Target, a DUF771 domain-containing protein from Staphylococcaceae: MSEKTWWGMNDLIAHTGKGRKWLKENVLEVPRYKQEIQEFSHYAENNNDRYVFVGSKMKKFLEDNFSRIMNNK

Starting nanobody: QVQLQESGGGLVQAGGSLRLSCAASGTFSSVYLRGWYRQAPGKERELVAGIFSRGGTIYADSVKGRFTISRDNAKNTVYLQMNSLKPEDTAVYYCAVLGLLSASSPDFYLYWGQGTQVTVSS

The predicted pose of the binder on its target:
């Protein structure tokens, strides 16, 4: 019902149970995933910047790609 | 600090068009998205359209193909072109900016305009 519309990195960590480094290496910076995620997000460009995702779309992306993400390495 | 001024609302017949504008003043230190929400009487405020700082756009399913968001960064202004308007589009439309209250803020903050009424008659 009340899903958080805008996710940051902390929301992604809370949802997945994975740390920032793991998420960057296995999801956010994997080229084929990044290409898709960038359509509904803002990627942090420097230390004073933050990731922003559309929460519902990020949740769906993770659900649709769960097996691939877990077997990527 | 941040002020958002909407314009372009009004009364229009179904099938018609309106163009909303939102000029921002003040200093935005951490803007991630500019966009539009709307609220019909008795309903929750809903996201209509947004444009990310990098130029990507998102739309509510109910407005895809009919509404177009755009921006003029030099004027710090975003626009919502609304075509093929329906009575169901009747609402107060709010300009919104997604940013931070401070660099160390734990959560995002939505800055809101005062809203502009759009009324679509059948």
């Amino acid at each position: 019902m009340s899903e958080k519309t805008w996710w940051g990195m902390n929301d992604l960590i809370a949802h997945t149970g994975k740390g920032r480094k793991w998420l960057k290496e296995n999801v956010l910076e994997v080229p084929r995933y990044k290409q898709e995620i960038q359509e509904f997000s803002h990627y942090a460009e420097n230390n004073n910047d933050r990731y922003v995702f559309v929460g519902s779309k990020m949740k769906k992306f993770l659900e649709d790609n769960f097996s691939r993400i877990m077997n990527n390495k | 600090q941040v002020q958002l001024q909407e314009s372009g609302g009004g009364l229009v017949q179904a099938g018609g068009s309106l163009r909303l504008s939102c000029a921002a003043s003040g200093t935005f230190s951490s803007v991630y998205l500019r966009g539009w929400y709307r609220q019909a009487p008795g309903k929750e405020r809903e996201l209509v359209a947004g444009i990310f700082s990098r130029g990507g756009t998102i739309y509510a399913d109910s407005v895809k193909g009919r509404f177009t968001i755009s921006r003029d960064n030099a004027k710090n202004t975003v626009y919502l072109q609304m075509n093929s308007l329906k009575p169901e589009d009747t609402a107060v439309y709010y300009c919104a900016v997604l940013g931070l209250l401070s660099a160390s803020s734990p959560d995002f903050y939505l800055y809101w305009g005062q809203g502009t009424q759009v009324t679509v008659s059948s």

Residues are numbered sequentially along each chain, not by an antibody scheme. All structures and binding effects described here were computed, not measured.

The starting binder covered a site made mostly of loops. Its Leu33, Leu47, Phe52, Ile58 and Leu98 surrounded target Trp6, to which framework Tyr37 made a hydrogen bond. Binder Tyr32, Phe52 and Arg54 lay against target His42, while CDR3 met target Gly8, Arg50 and Val52. Each mutant was built on and compared with the best design so far, called the reference.

## L98R, A103Q and F108Y

Together, L98R, A103Q and F108Y made predicted binding much weaker. In CDR3, Leu98 had packed against target Trp6, Phe108 against target Gly8 and Val52, and the Ala103 backbone had bonded to target Arg50. The mutant had no reliable pose. Burying arginine's charge may have been costly, but the substitutions could not be separated.

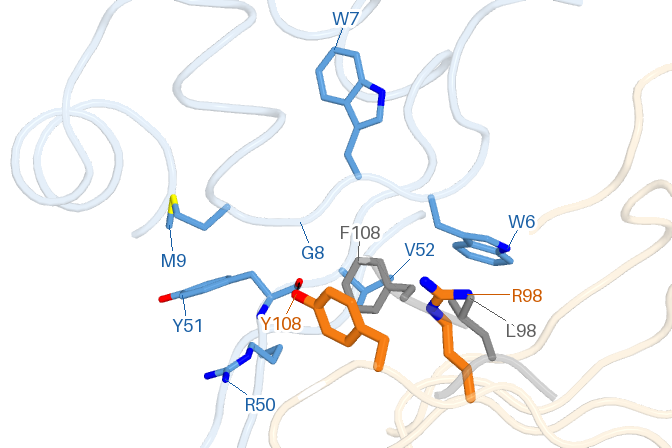
F108Y and L98R near target Trp6, Gly8, Arg50 and Val52, with old side chains gray, new ones orange and target residues blue. Only one of the repeated predictions is pictured each time, with dashes for its possible hydrogen bonds; the discussion ignores those that don't recur across predictions.

## S30R, R54Q and S105E

The S30R, R54Q and S105E mutant had much higher predicted affinity and became the reference. In CDR1, Ser30 had made no steady contact, whereas Arg30 formed salt bridges with target Glu45 and Asp49. In CDR2, Gln54 kept the packing on target His42 and added hydrogen bonds to target Glu45 and the Tyr43 backbone. Glu105 preserved a backbone bond to target Arg50, and binder Tyr32 gained a bond to target Asp49. The new polar network plausibly explained the gain.

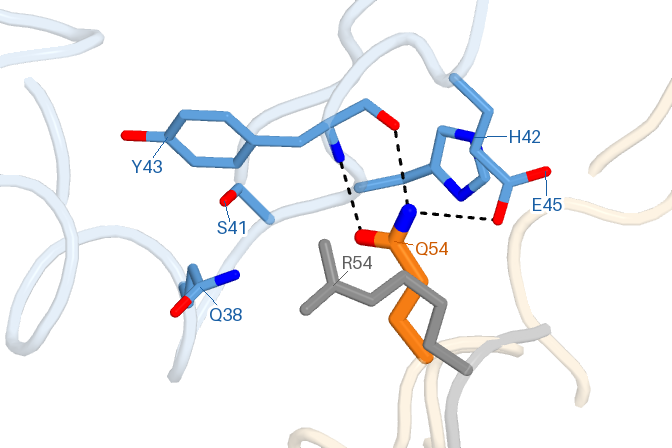
R54Q beside target His42, Tyr43 and Glu45.

## T57H and I58Q

Introducing T57H and I58Q into CDR2 severely impaired predicted binding. Position 57 only grazed target Glu39 with either side chain. Gln58 bonded to that residue's backbone but lost Ile58's packing on target Trp6 and Lys57, perhaps a poor exchange beside an aromatic ring.

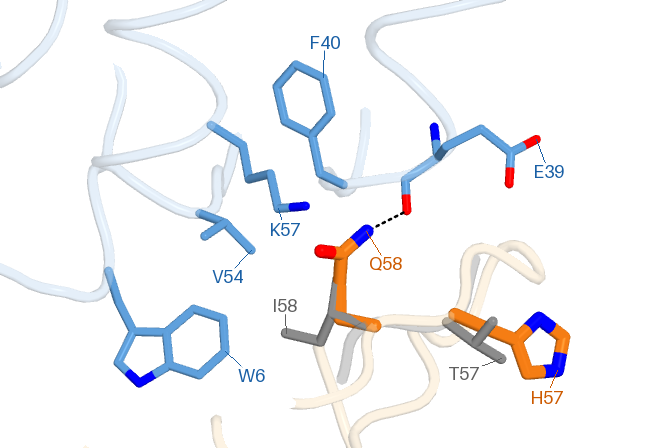
I58Q and T57H near target Trp6, Glu39 and Phe40.

## F52Y, L98I and D107Y

F52Y, L98I and D107Y greatly weakened predicted binding. Binder Phe52 had lain among target Trp6, Phe40, Ser41, His42 and Val54, Leu98 had touched target Trp6, and Asp107 had scarcely reached target Arg50. An added hydroxyl or altered branching might have disturbed the fit, but no dependable pose emerged to show this.

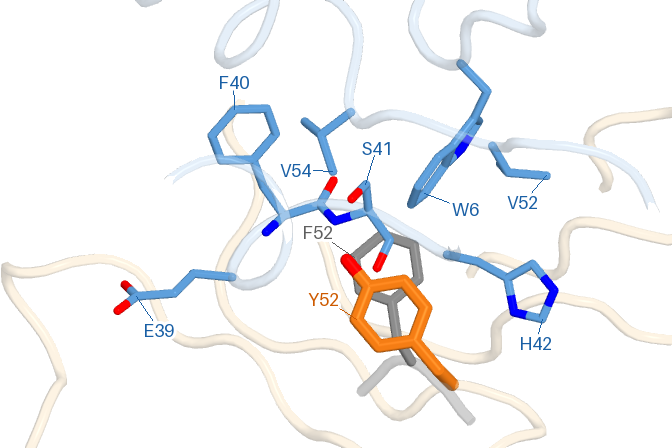
F52Y among target Trp6, Phe40, Ser41 and His42.

## F52K

With F52K alone, predicted affinity was lower. Lysine retained none of phenylalanine's steady contacts, and the pose shifted. CDR3 gained contacts, but binder Leu47 left target Trp6 and Gln54 lost its packing on target His42. The ring therefore seemed to help seat the binder.

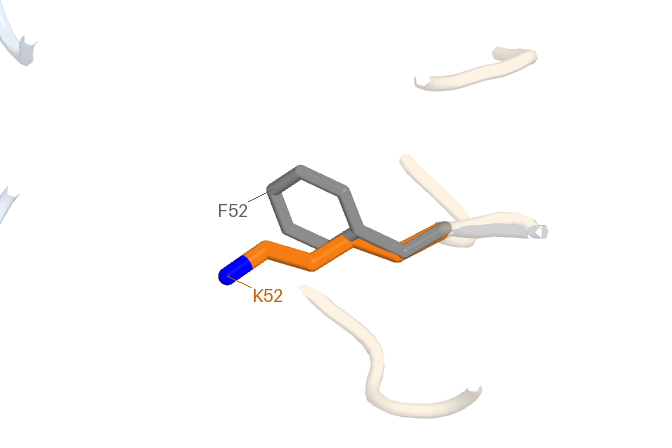
F52K, with the old binder laid onto the new pose and no target residue close enough to draw.

## G99A

Placed in the reference, G99A left predicted binding essentially unaltered and was not kept. Neither residue at this CDR3 position made steady contact with the target.

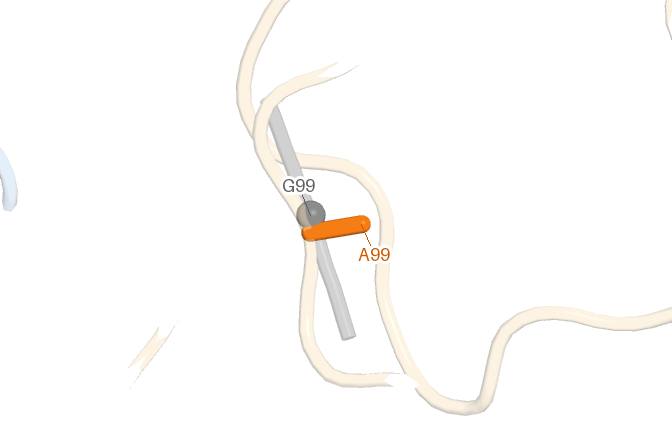
G99A, with no target residue close enough to draw.

## Y109S

Y109S made predicted binding stronger, and this mutant became the reference. Neither tyrosine nor serine steadily touched the target, so contacts did not explain the gain. An indirect effect on CDR3 shape was possible.

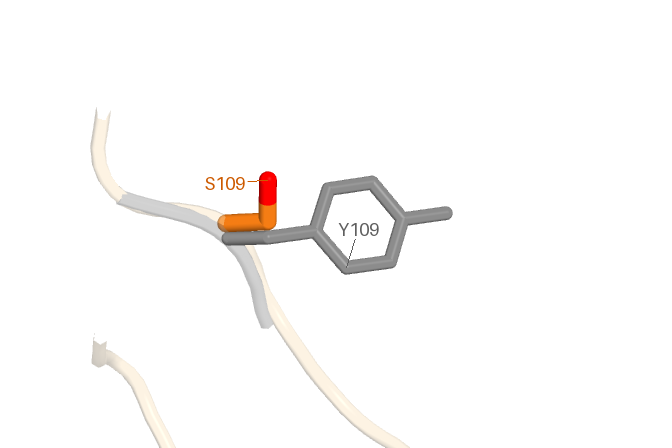
Y109S, with no target residue near enough to be shown.

## R30S and Q54R

The R30S and Q54R mutant had far lower predicted affinity. Ser30 lost the salt bridges to target Glu45 and Asp49 and a hydrogen bond to target His42. Arg54 paired with target Glu45 but gave up glutamine's contacts with His42 and Tyr43. Because Glu105 remained, this reversal suggested that the earlier gain depended on one or both of these positions.

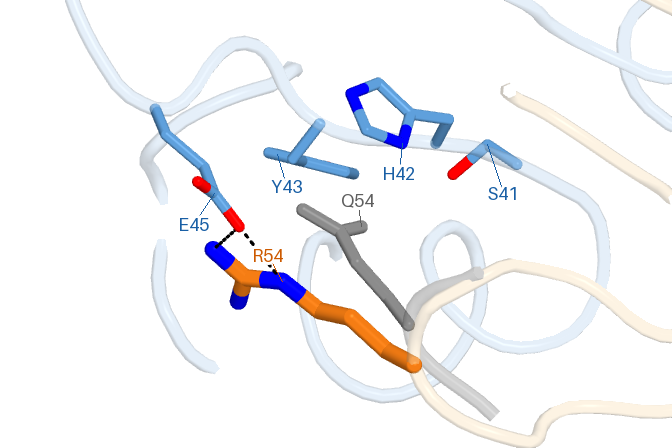
Q54R beside target His42, Tyr43 and Glu45.

## G56N and G99A

Adding G56N and G99A boosted predicted binding, and both were carried into the new reference. In CDR2, Gly56 had only brushed target Glu39, whereas the Asn56 mutant formed hydrogen bonds to the backbone of target Gln38 and Ser41. Ala99 again made no steady contact and had been neutral alone, so asparagine, whose amide suits exposed backbone groups, was the likelier cause.

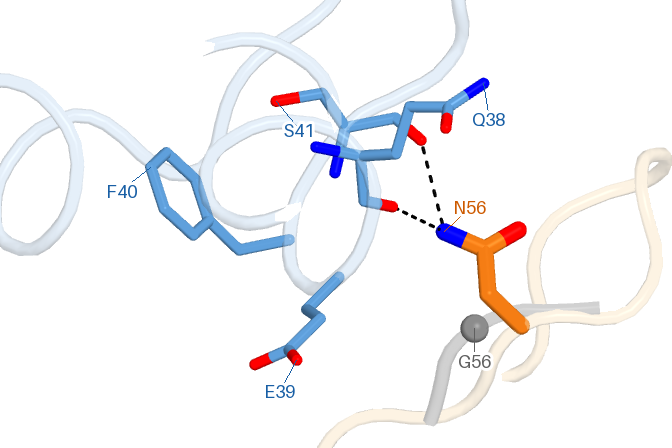
G56N beside target Gln38, Glu39, Phe40 and Ser41.

## F52R, L98V and L100I

F52R, L98V and L100I made predicted binding far weaker. Binder Phe52 and Leu98 had both packed on target Trp6, and Leu100 on target Arg50. No trustworthy pose remained. Placing a charge at position 52 echoed F52K, although the two changes of branching may also have contributed.

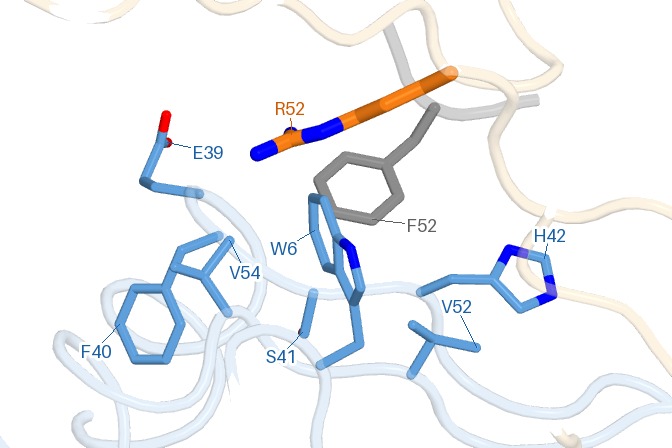
F52R among target Trp6, Phe40, Ser41 and His42.

## Y32R

The predicted affinity of the Y32R mutant fell sharply. Tyrosine had packed on target His42, Arg50 and Val52 while bonding to Asp49. Arginine formed a salt bridge with target Asp49 and a bond to His42, but lost the Arg50 packing. Binder Arg30 also lost its salt bridges and hydrogen bond, suggesting that the two arginines competed for the same partners.

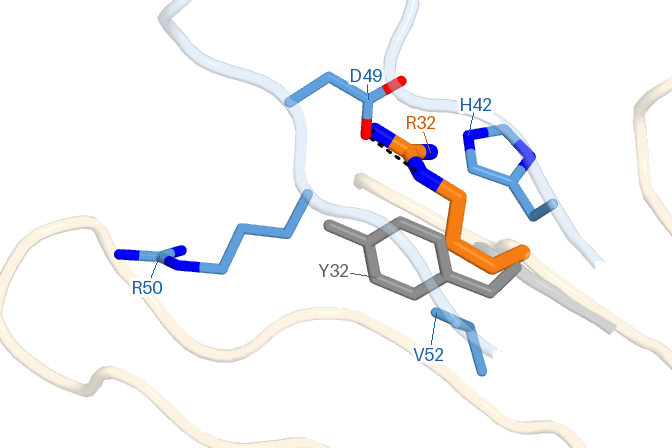
Y32R among target His42, Asp49, Arg50 and Val52.

## Q54R and F108Y

Swapped into the reference, Q54R and F108Y badly impaired predicted binding. Arg54 turned toward target Gln38, abandoning glutamine's contacts with His42, Tyr43 and Glu45. Tyr108 bonded to the backbone of target Gly8 but no longer packed on Trp6. Either loss could have outweighed the new bonds.

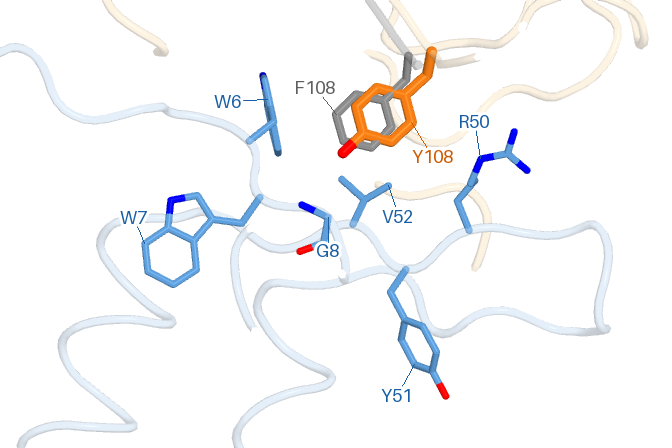
F108Y near target Trp6, Gly8, Arg50 and Val52.

## Q54L

Q54L alone made predicted binding much weaker. Leucine, similar in size to glutamine but unable to form side-chain hydrogen bonds, lost the contacts with target His42 and Tyr43 and hardly reached Glu45. This pointed to glutamine's amide as the useful feature.

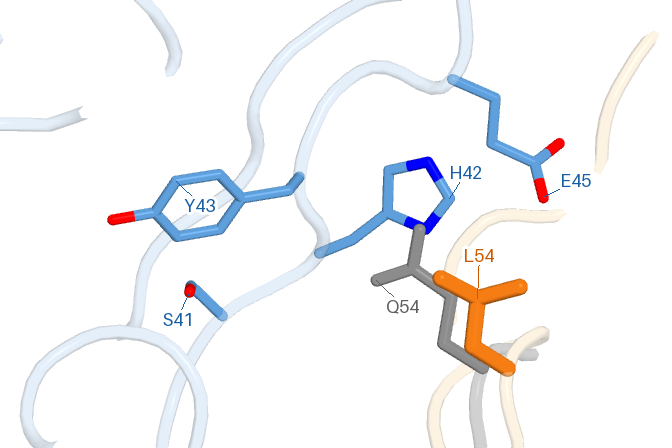
Q54L beside target His42, Tyr43 and Glu45.

## Y32N, T57V and L98A

Predicted affinity was far lower for the Y32N, T57V and L98A mutant, which had no reliable pose. Binder Thr57 had been peripheral, but shortening Tyr32 and Leu98 would have removed surface that covered target His42, Val52 and Trp6, a plausible source of the loss.

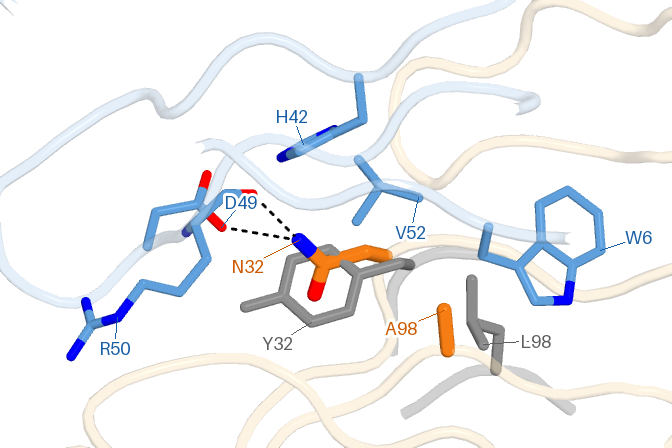
Y32N and L98A near target Trp6, His42, Asp49 and Val52.

## Y32K and N56V

Introducing Y32K and N56V strongly impaired predicted binding. No dependable pose was obtained. Lysine lacked the ring that had rested on target His42, Arg50 and Val52, and valine lacked an amide for the target backbone at Gln38 and Ser41, so both substitutions were suspect.

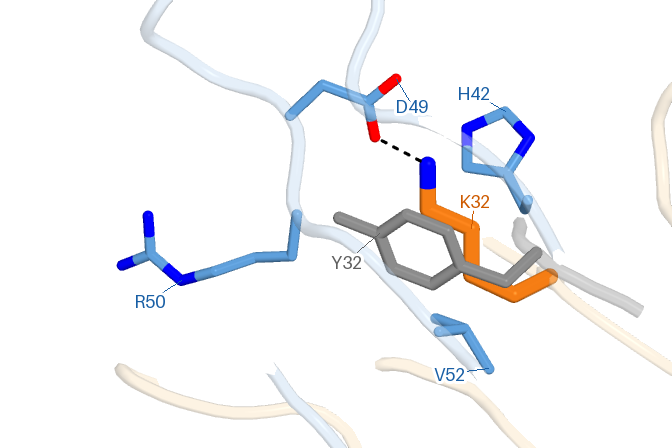
Y32K among target His42, Asp49, Arg50 and Val52.

## N56R, P106Y and D107E

N56R, P106Y and D107E weakened predicted binding greatly. Arg56 exchanged asparagine's bonds to the target backbone for a salt bridge with Glu39. Tyr106 kept proline's backbone bond to target Arg50, but Glu107 lost the salt bridge that Asp107 by then made there, and binder Leu100 lost its packing. The new charge pair apparently did not compensate.

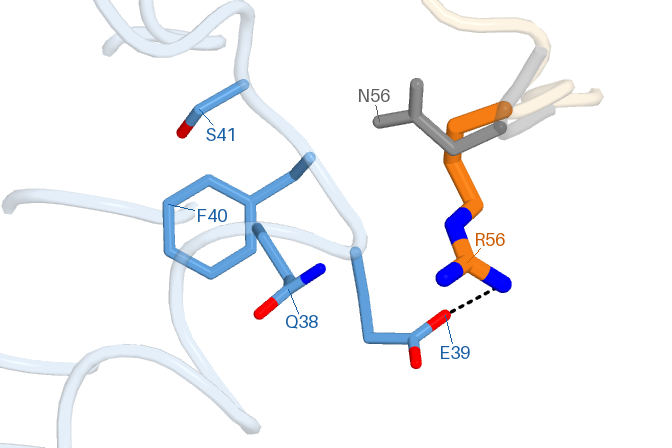
N56R beside target Gln38, Glu39 and Ser41.

## L98F, E105F and L110M

The L98F, E105F and L110M mutant had much lower predicted affinity. Phe98 and Met110, like the leucines before them, touched target Trp6, and Phe98 also reached target Val52. However, Phe105 lost the backbone bond to target Arg50, binder Leu100 left that arginine, and Ile58 left Trp6. The added bulk may have displaced neighbouring residues.

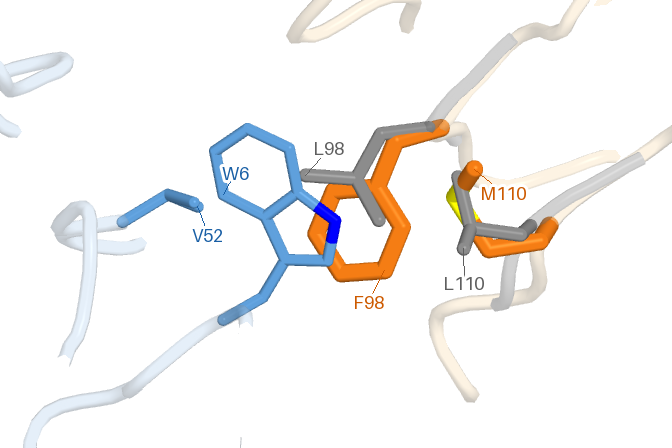
L98F and L110M beside target Trp6 and Val52.

## R30W and F52G

Placed in the reference, R30W and F52G severely impaired predicted binding, leaving no credible pose. Tryptophan could not reproduce the salt bridges to target Glu45 and Asp49, and glycine offered no side chain to fill the space between target Trp6, Phe40 and His42.

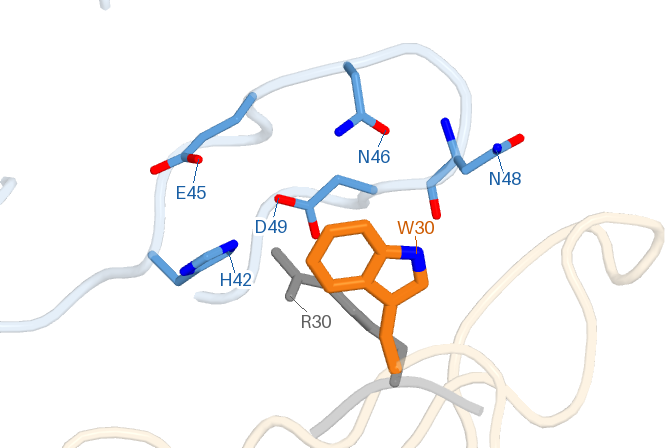
R30W near target His42, Glu45 and Asp49.

## Y32V and F108Y

Y32V and F108Y made predicted binding far weaker. Val32 retained only the packing on target His42. Tyr108 took over the hydrogen bond to target Asp49 but left Trp6 and Gly8. Restoring one bond seemingly could not make up for the lost aromatic packing.

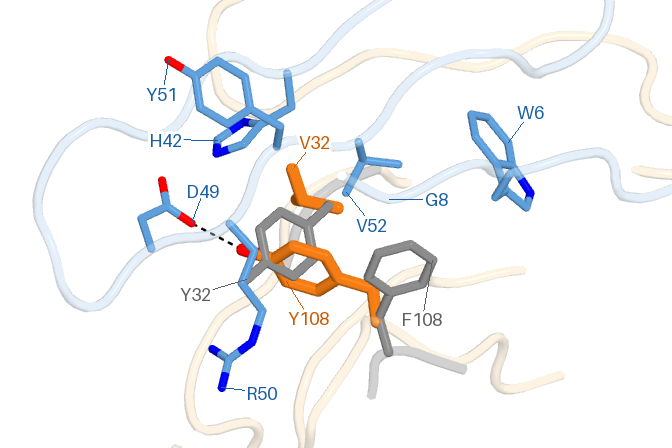
F108Y and Y32V near target Trp6, His42, Asp49 and Val52.

## The resulting design

The best design carried S30R, R54Q, G56N, G99A, S105E and Y109S. It had a confidently modelled interface and was predicted to bind far more strongly than the starting nanobody.

Final sequence: QVQLQESGGGLVQAGGSLRLSCAASGTFSRVYLRGWYRQAPGKERELVAGIFSQGNTIYADSVKGRFTISRDNAKNTVYLQMNSLKPEDTAVYYCAVLALLSASEPDFSLYWGQGTQVTVSS

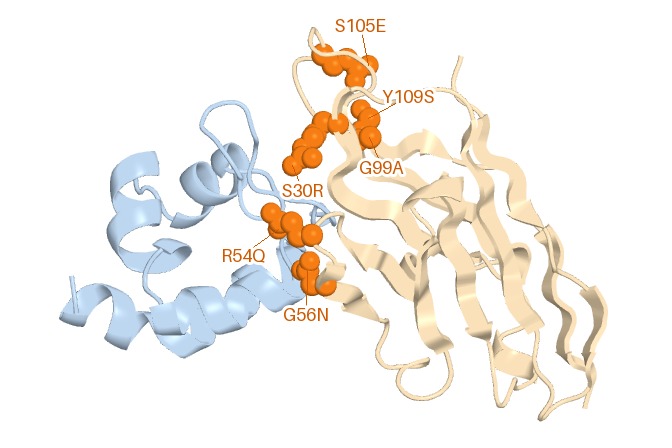
The whole final complex, with the target pale blue, the binder pale orange and side chains that differ from the start as orange spheres.

The predictions favored a largely nonpolar enclosure for target Trp6, supplied by binder Leu33, Leu47, Phe52, Ile58, Leu98, Phe108 and Leu110, with a hydrogen bond from Tyr37. Single substitutions supported keeping the aromatic rings of binder Phe52 and Tyr32, whereas evidence on the other packing residues was indirect or absent.

Around this core, the models favored a positive side chain at binder position 30 for target Glu45 and Asp49, glutamine at 54 for target Tyr43 and Glu45, and asparagine at 56 for the target backbone at Gln38 and Ser41. CDR3 held target Arg50 through Leu100, the backbone at 105 and 106, and Asp107. Serine was preferred to tyrosine at binder position 109 for reasons the contacts did not reveal.

The predictions argued against positive charge at binder positions 32 and 52, against leucine or arginine at 54, and against gaining a salt bridge or hydrogen bond at the expense of established packing.